A helical minibinder against group IID secretory phospholipase A2

The starting design is a 91-residue minibinder with three helices, modelled against group IID secretory phospholipase A2, isoform X1, from Grammomys surdaster.

Target sequence: MWAAAGWTLSESGGLRLLIGVTATQGGLLNLNKMVNHMTGKKAAFNYWPYGCHCGLGGKGQPKDATDWCCQKHDCCYAHLKTDGCRSLTDNYKYSISQGVIQCSDRGSWCERQLCACDKEVALCLKQNLDSFNKRLRYYWRPHCKGKTPTC

Starting binder: DDDDEDEEEEEEEDAKEMLRYAKRKYEMLKEGFENIKDELSEEVVEEIRRKFERVERLLKKVEESDDIEEKQELLEIIIFILMIIYHLMHQ

A model of the two together, with the target as the first chain:
Amino acid sequence: MWAAAGWTLSESGGLRLLIGVTATQGGLLNLNKMVNHMTGKKAAFNYWPYGCHCGLGGKGQPKDATDWCCQKHDCCYAHLKTDGCRSLTDNYKYSISQGVIQCSDRGSWCERQLCACDKEVALCLKQNLDSFNKRLRYYWRPHCKGKTPTC
Amino acid sequence: DDDDEDEEEEEEEDAKEMLRYAKRKYEMLKEGFENIKDELSEEVVEEIRRKFERVERLLKKVEESDDIEEKQELLEIIIFILMIIYHLMHQ
């Protein structure tokens, strides 16, 4: 067990205490859980460091189908930001039953759209598991070359 | 037995590579933050500073740990916090 709070990662309340996330920052937690569930992989180790577009920002030509999923997700978020949505604080509700992600229809417009962005990437990553390339994890971003696709 | 040894060696090498990745992203985000902090509200700036301090403490704990499972859990937390920082800077 760690460190600052002594809590396990399996407790959602404890996770928020360990990382200092307030209730209003739960949007990225939803994305992380959704990707973990749909792909069976820990997103932190497998997707956030992946390729040229997964995780933090992106530039250059996406490396493969998995990386393209992330590029499209970046565009989805960028579009919603232009519409005034905030990916960190517009905290949506969702459920997963038998591999089907259901976004709640009770949230604000931004919450529903952010859920749709996250659902789309989680499904895209799952659909491309057969071409997932672990050698593209921890990719060194200065090697990302070529024309960055437009949204 | 051989499968167990290969898996453990792979996990340890993966944790080392993730630690290097986390340190690179931490430094990139610190530099970016210093360049844009005047464009952010004081509340957001302070929240980002608190999260950087937490990442710093966690990185130290990863380097001091001899337990691969502990390292993996700490690194997962670190990466998640770095993602939050990125979004705070661009929100």

Helix 3 supplies most of the interface, lying along the target's Ile19, Leu28, Trp48, Leu56 and Leu88. Helix 1 rests against the target's Phe45 and Tyr138 and reaches Arg137 and Arg141, while helix 2 touches Leu18 and Gln25. All structures and binding outcomes here are predictions from modelled interfaces, not measurements. Each mutant is built from, and compared with, the best design so far, called the incumbent. Swapped residues always belong to the binder.

1. What does Glu70 to Asp do on helix 3? Predicted affinity stays about the same. Neither acid holds a lasting contact with the target, so shortening the side chain has little to act on.

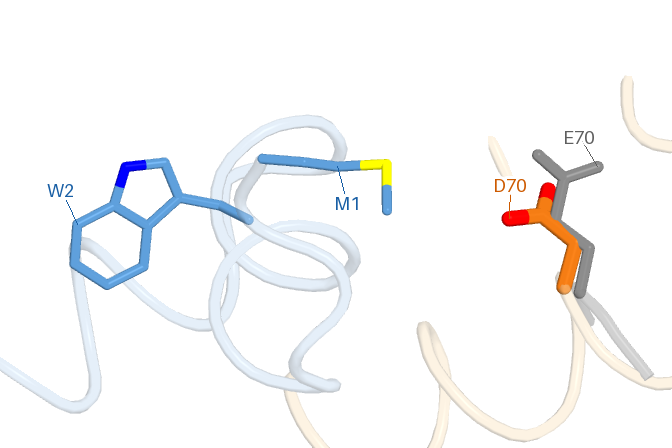
Glu70 to Asp with the target's Met1 and Trp2; close-ups show the old side chain in gray, the new one in orange and target residues in blue. Throughout, dashed lines are the polar contacts of just the one model drawn; the discussion ignores those that don't recur across predictions.

2. How does Met83 to Arg fare on helix 3? It comes out ahead in the prediction and becomes the incumbent. Arginine keeps methionine's contacts with the target's Trp48 and Leu56 and adds a hydrogen bond to Asn32. Its long stem and polar tip plausibly suit a site that mixes greasy and polar groups.

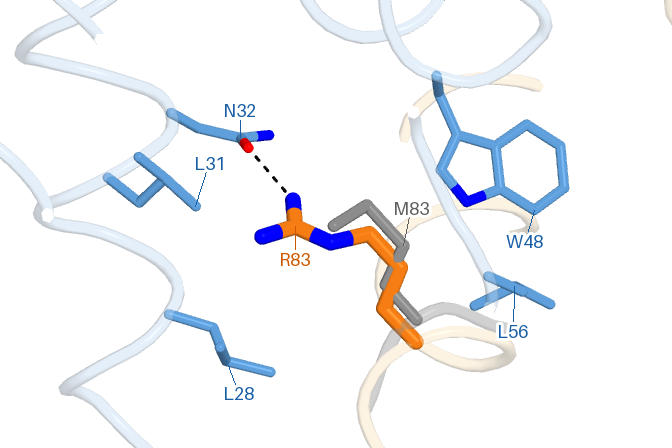
Met83 to Arg with the target's Leu28, Asn32, Trp48 and Leu56.

3. Does Gln72 to Glu, also on helix 3, matter? The prediction hardly moves. Glutamate still lies against the target's Phe45 and gains a salt bridge with Lys42. The cost of pulling charged groups out of water may offset that pairing.

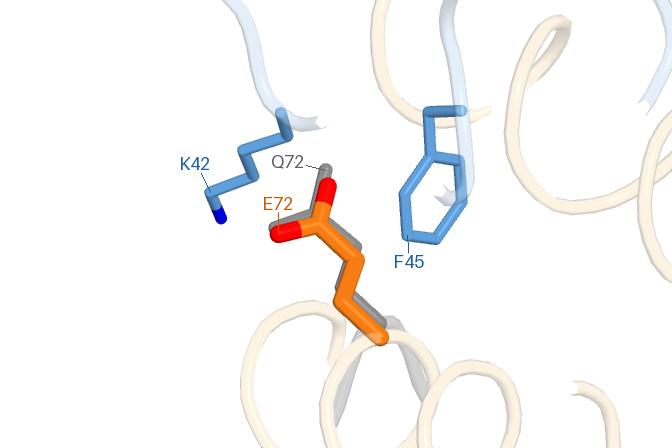
Gln72 to Glu with the target's Lys42 and Phe45.

4. What follows from Ile84 to Val on helix 3? Predicted affinity increases, and the swap is carried forward. Isoleucine only grazes the target's Val21, Gln25, Leu28 and Leu88, and valine grazes just the last two. The binder's Tyr21 gains a hydrogen bond to the target's Trp48 backbone, while some nearby packing goes. A smaller side chain may let the helix settle, but the contacts give no clear explanation.

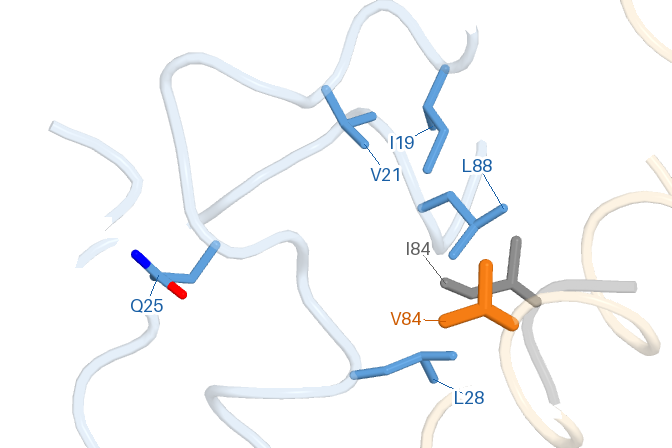
Ile84 to Val with the target's Val21, Gln25, Leu28 and Leu88.

5. What about Asp14 to Glu on helix 1? Predicted binding is essentially unchanged. The longer acid keeps the salt bridge to the target's Arg137 but gives up both a hydrogen bond and packing with Tyr138, which suggests those two contacts are dispensable.

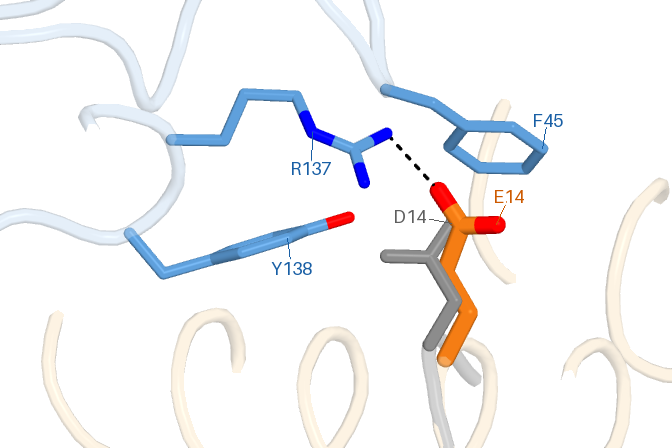
Asp14 to Glu with the target's Arg137 and Tyr138.

6. How do Glu17 to Arg and Lys25 to Arg act together on helix 1? The pair is predicted to improve binding, and this mutant takes over as incumbent. Arg17 stays against the target's Tyr138 and adds a hydrogen bond to the Arg137 backbone. Arg25 keeps lysine's contact with the target's Leu56, bonds to its backbone and leans against Arg141. Both sit near positive target side chains, so the new contacts seem to outweigh any repulsion, though this mutant cannot divide the credit.

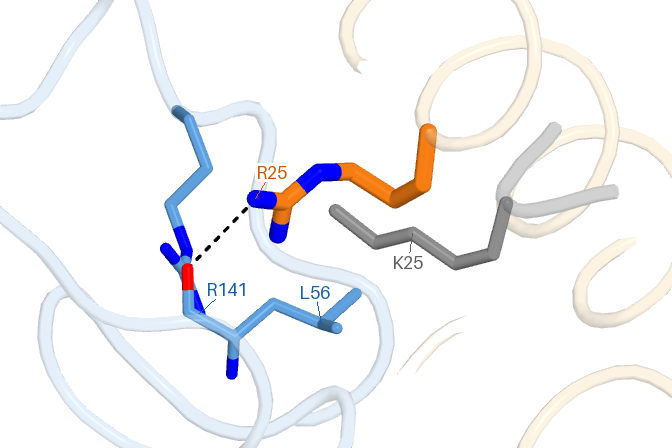
Lys25 to Arg with the target's Leu56 and Arg141.

7. Does Glu69 to Arg on helix 3 change anything? It finishes level with the incumbent in the prediction. Neither side chain engages the target consistently, which probably explains why even a charge reversal is tolerated.

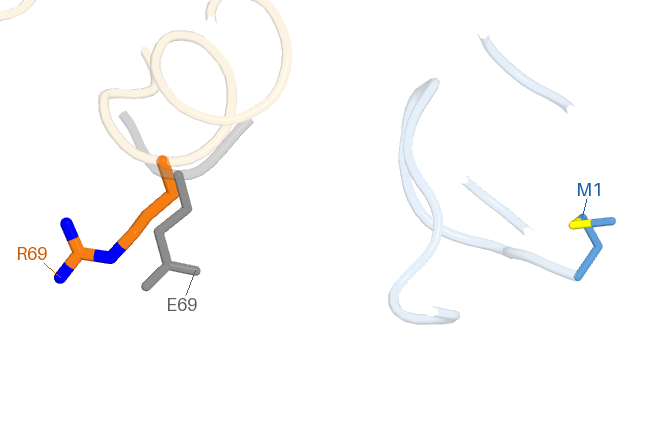
Glu69 to Arg with the target's Met1.

8. What happens with Phe80 to Asn plus Arg83 to Lys on helix 3? Predicted affinity decreases. Asn80 trades hydrophobic contact with the target's Ile19, Leu28 and Leu29 for hydrogen bonds to Asn32 and Trp48. Lys83 keeps Trp48 and bonds to the Gly55 backbone, but lets go of Leu28, Asn32 and Leu56. The new polar bonds apparently fail to repay the lost packing, and either swap could be responsible.

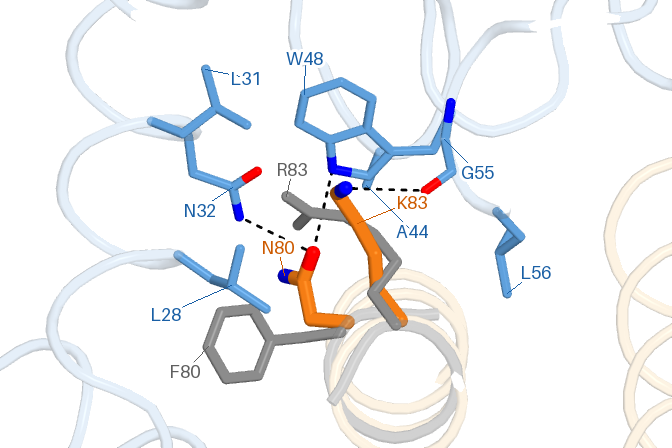
Phe80 to Asn and Arg83 to Lys with the target's Leu28, Asn32, Trp48, Gly55 and Leu56.

9. Where does Arg17 to Lys leave the design? Predicted affinity holds steady. Lysine still rests on the target's Tyr138 but makes no hydrogen bond to the Arg137 backbone. That bond therefore looks optional, hinting that Arg25 contributes more to the earlier gain, although removing Glu17's negative charge could also count.

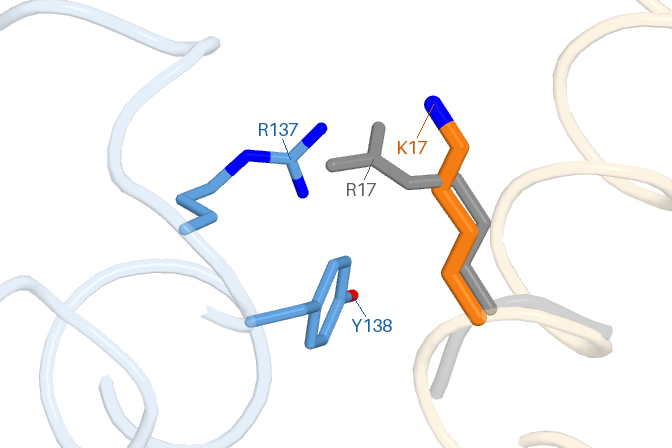
Arg17 to Lys with the target's Arg137 and Tyr138.

10. How about Arg25 to Asp on helix 1 with Leu88 to Phe on helix 3? The mutant comes out behind in the prediction. Asp25 touches the target's Leu56 but loses the backbone bond and forms no salt bridge with Arg141. Phe88 keeps the target's Leu88 and adds Gln25, while the binder's Arg83 loses its bond to the target's Asn32. Aspartate may simply be too short, but the bulkier Phe88 could share the blame.

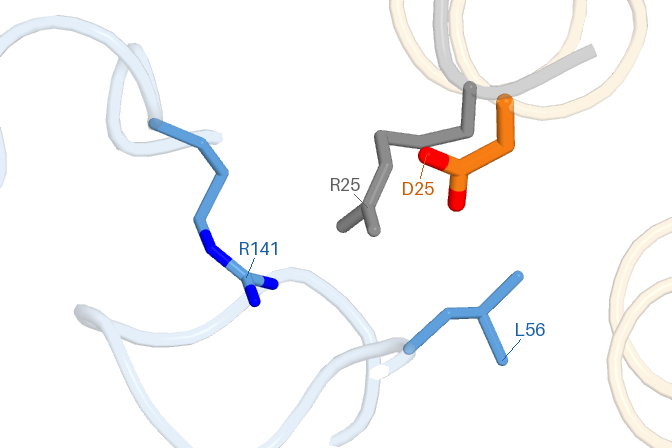
Arg25 to Asp with the target's Leu56 and Arg141.

11. What is the effect of Met18 to Val on helix 1? It is predicted to impair binding. Valine touches the same target rings, Phe45 and Tyr138, but the binder's Asp14 parts from the target's Tyr138, and Arg25 from the target's Arg141. A short, branched side chain probably fills this space less well than flexible methionine, and it is also less suited to a helix.

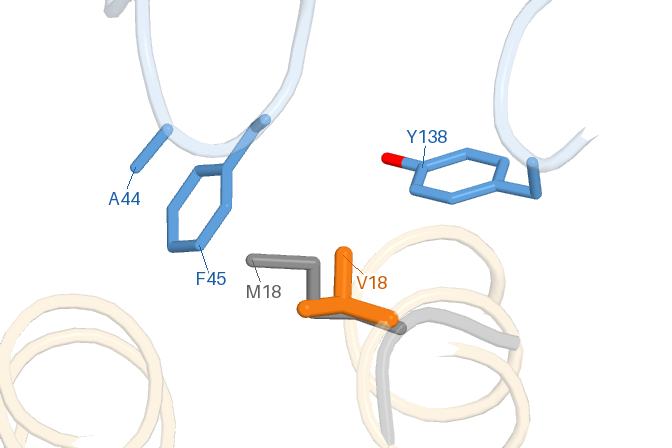
Met18 to Val with the target's Phe45 and Tyr138.

12. How does Glu76 to Leu play out on helix 3? Predicted affinity decreases sharply. Glutamate sits against the target's Ala44, whereas leucine meets Phe45 and the whole binder shifts. On helix 1, Asp14 loses the target's Tyr138 and Arg17 loses its backbone bond. Glu76 may help set the binder's placement, though its modest contact does not explain so large a drop.

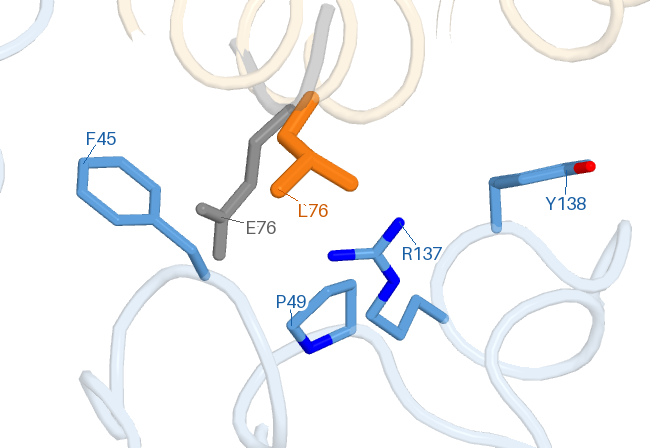
Glu76 to Leu, with the old binder laid onto the new pose, near the target's Phe45, Pro49, Arg137 and Tyr138.

13. What comes of Arg25 to Ala on helix 1 and Tyr86 to Asn on helix 3? This mutant falls behind in the prediction. Ala25 touches the target's Trp48 in place of Leu56 and Arg141. Asn86 keeps the target's Leu56 but loses Gly57, and the binder's Arg83 also leaves Leu56. Both swaps remove bulk around the same target loop, a likely cost that cannot be assigned to either alone.

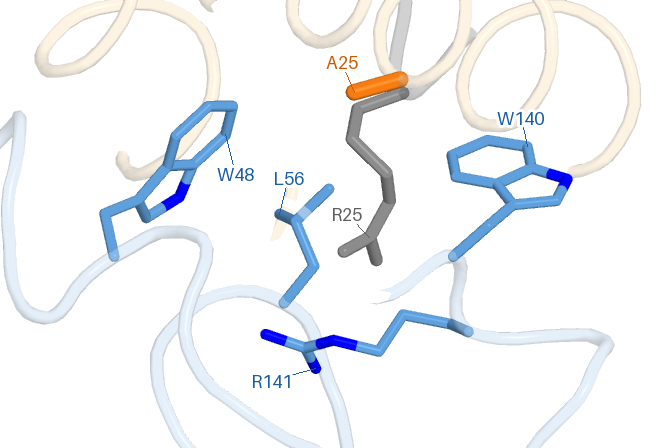
Arg25 to Ala with the target's Trp48, Leu56, Trp140 and Arg141.

14. And Asp14 to Ser on helix 1 with Glu76 to Lys on helix 3? The mutant lands far behind in the prediction, and its placement is too uncertain to read new contacts from. Serine removes the charge that pairs with the target's Arg137, and lysine reverses the charge beside the target's Ala44. The earlier leucine result makes position 76 a suspect, but the lost salt bridge may matter too.

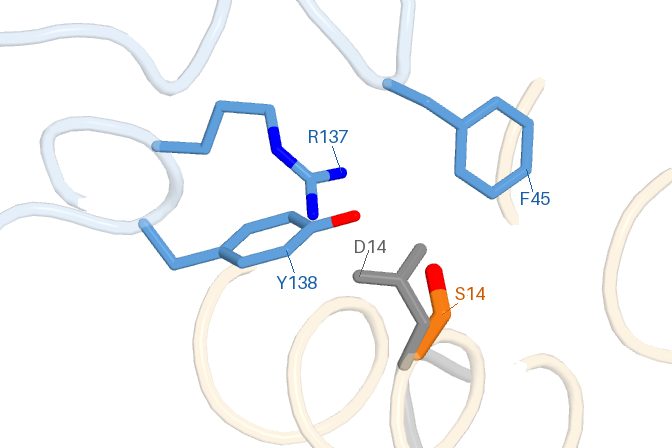
Asp14 to Ser, laid onto the earlier design's pose, with the target's Phe45, Arg137 and Tyr138.

15. What does Gln91 to Asp bring at the binder's C-terminus? It makes no real difference to predicted binding. Contact with the target's Arg86 gives way to hydrogen bonds with Ser87, including its backbone. At a chain end that is probably mobile, such bonds may be worth little.

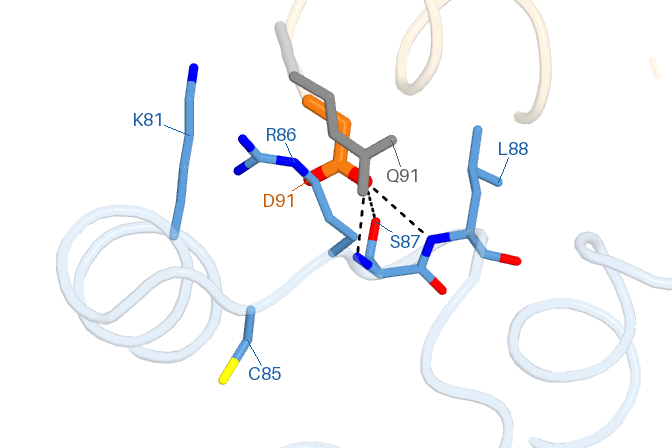
Gln91 to Asp with the target's Arg86 and Ser87.

16. How does Phe80 to Leu compare on helix 3? The two designs are about even in the prediction. Leucine contacts the target's Leu15 instead of Ile19, Leu28 and Leu29, and the binder's Arg83 switches its hydrogen bond from the target's Asn32 to the Gly55 backbone. Neither the aromatic ring nor the Asn32 bond seems essential when position 80 stays hydrophobic.

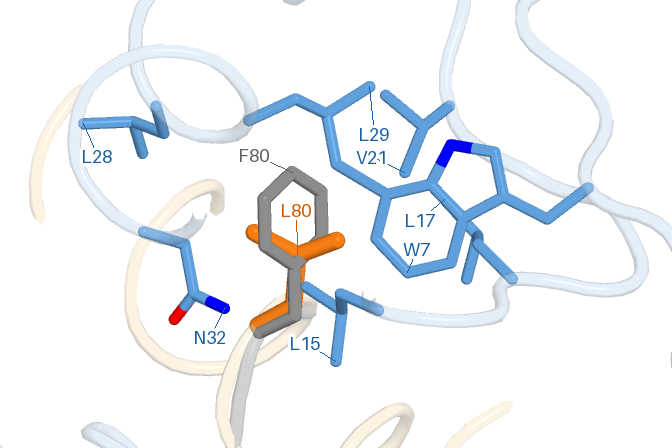
Phe80 to Leu with the target's Leu15, Leu28, Leu29 and Asn32.

17. What does Arg25 to His do on helix 1? Predicted affinity decreases by a wide margin. Histidine touches the target's Leu56 and Trp140, but the Leu56 backbone bond and the Arg141 contact are gone, as is the bond from the binder's Arg83 to the target's Asn32. This single swap shows that position 25 matters, probably because a short, stiff ring cannot match arginine's reach.

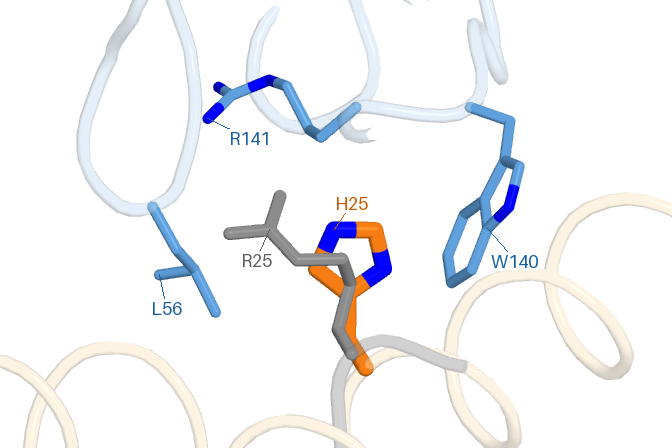
Arg25 to His with the target's Leu56, Trp140 and Arg141.

The best design overall is the mutant from trial 6, carrying Glu17 to Arg, Lys25 to Arg, Met83 to Arg and Ile84 to Val. It comes out far ahead of the start in the prediction, with a confidently modelled interface.

Final binder: DDDDEDEEEEEEEDAKRMLRYAKRRYEMLKEGFENIKDELSEEVVEEIRRKFERVERLLKKVEESDDIEEKQELLEIIIFILRVIYHLMHQ

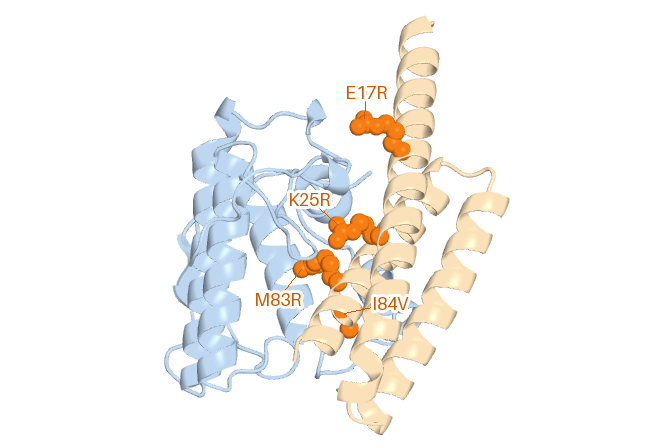
The final complex, with the target in pale blue, the binder in pale orange and side chains that differ from the start as orange spheres.

For this target, the predictions favor long side chains that combine packing with hydrogen bonding around its Leu56. That means arginine at binder positions 25 and 83, even with the target's Arg141 nearby. They also favor methionine over valine at 18, against the target's Phe45 and Tyr138, valine over isoleucine at 84, and glutamate at 76 beside the target's Ala44.

Either acid serves at binder position 14, facing the target's Arg137, and either arginine or lysine at 17. Position 80 accepts phenylalanine or leucine. The binder's Tyr21, Tyr86 and His87 also line the interface, but none is tested alone. Positions 69, 70, 72 and 91 tolerate the swaps tried.

The predictions argue against shortening Arg25, replacing Glu76 with leucine or possibly lysine, and trading hydrophobic packing around positions 80 and 83 for polar contacts. An extra hydrogen bond or salt bridge does not by itself ensure higher predicted affinity.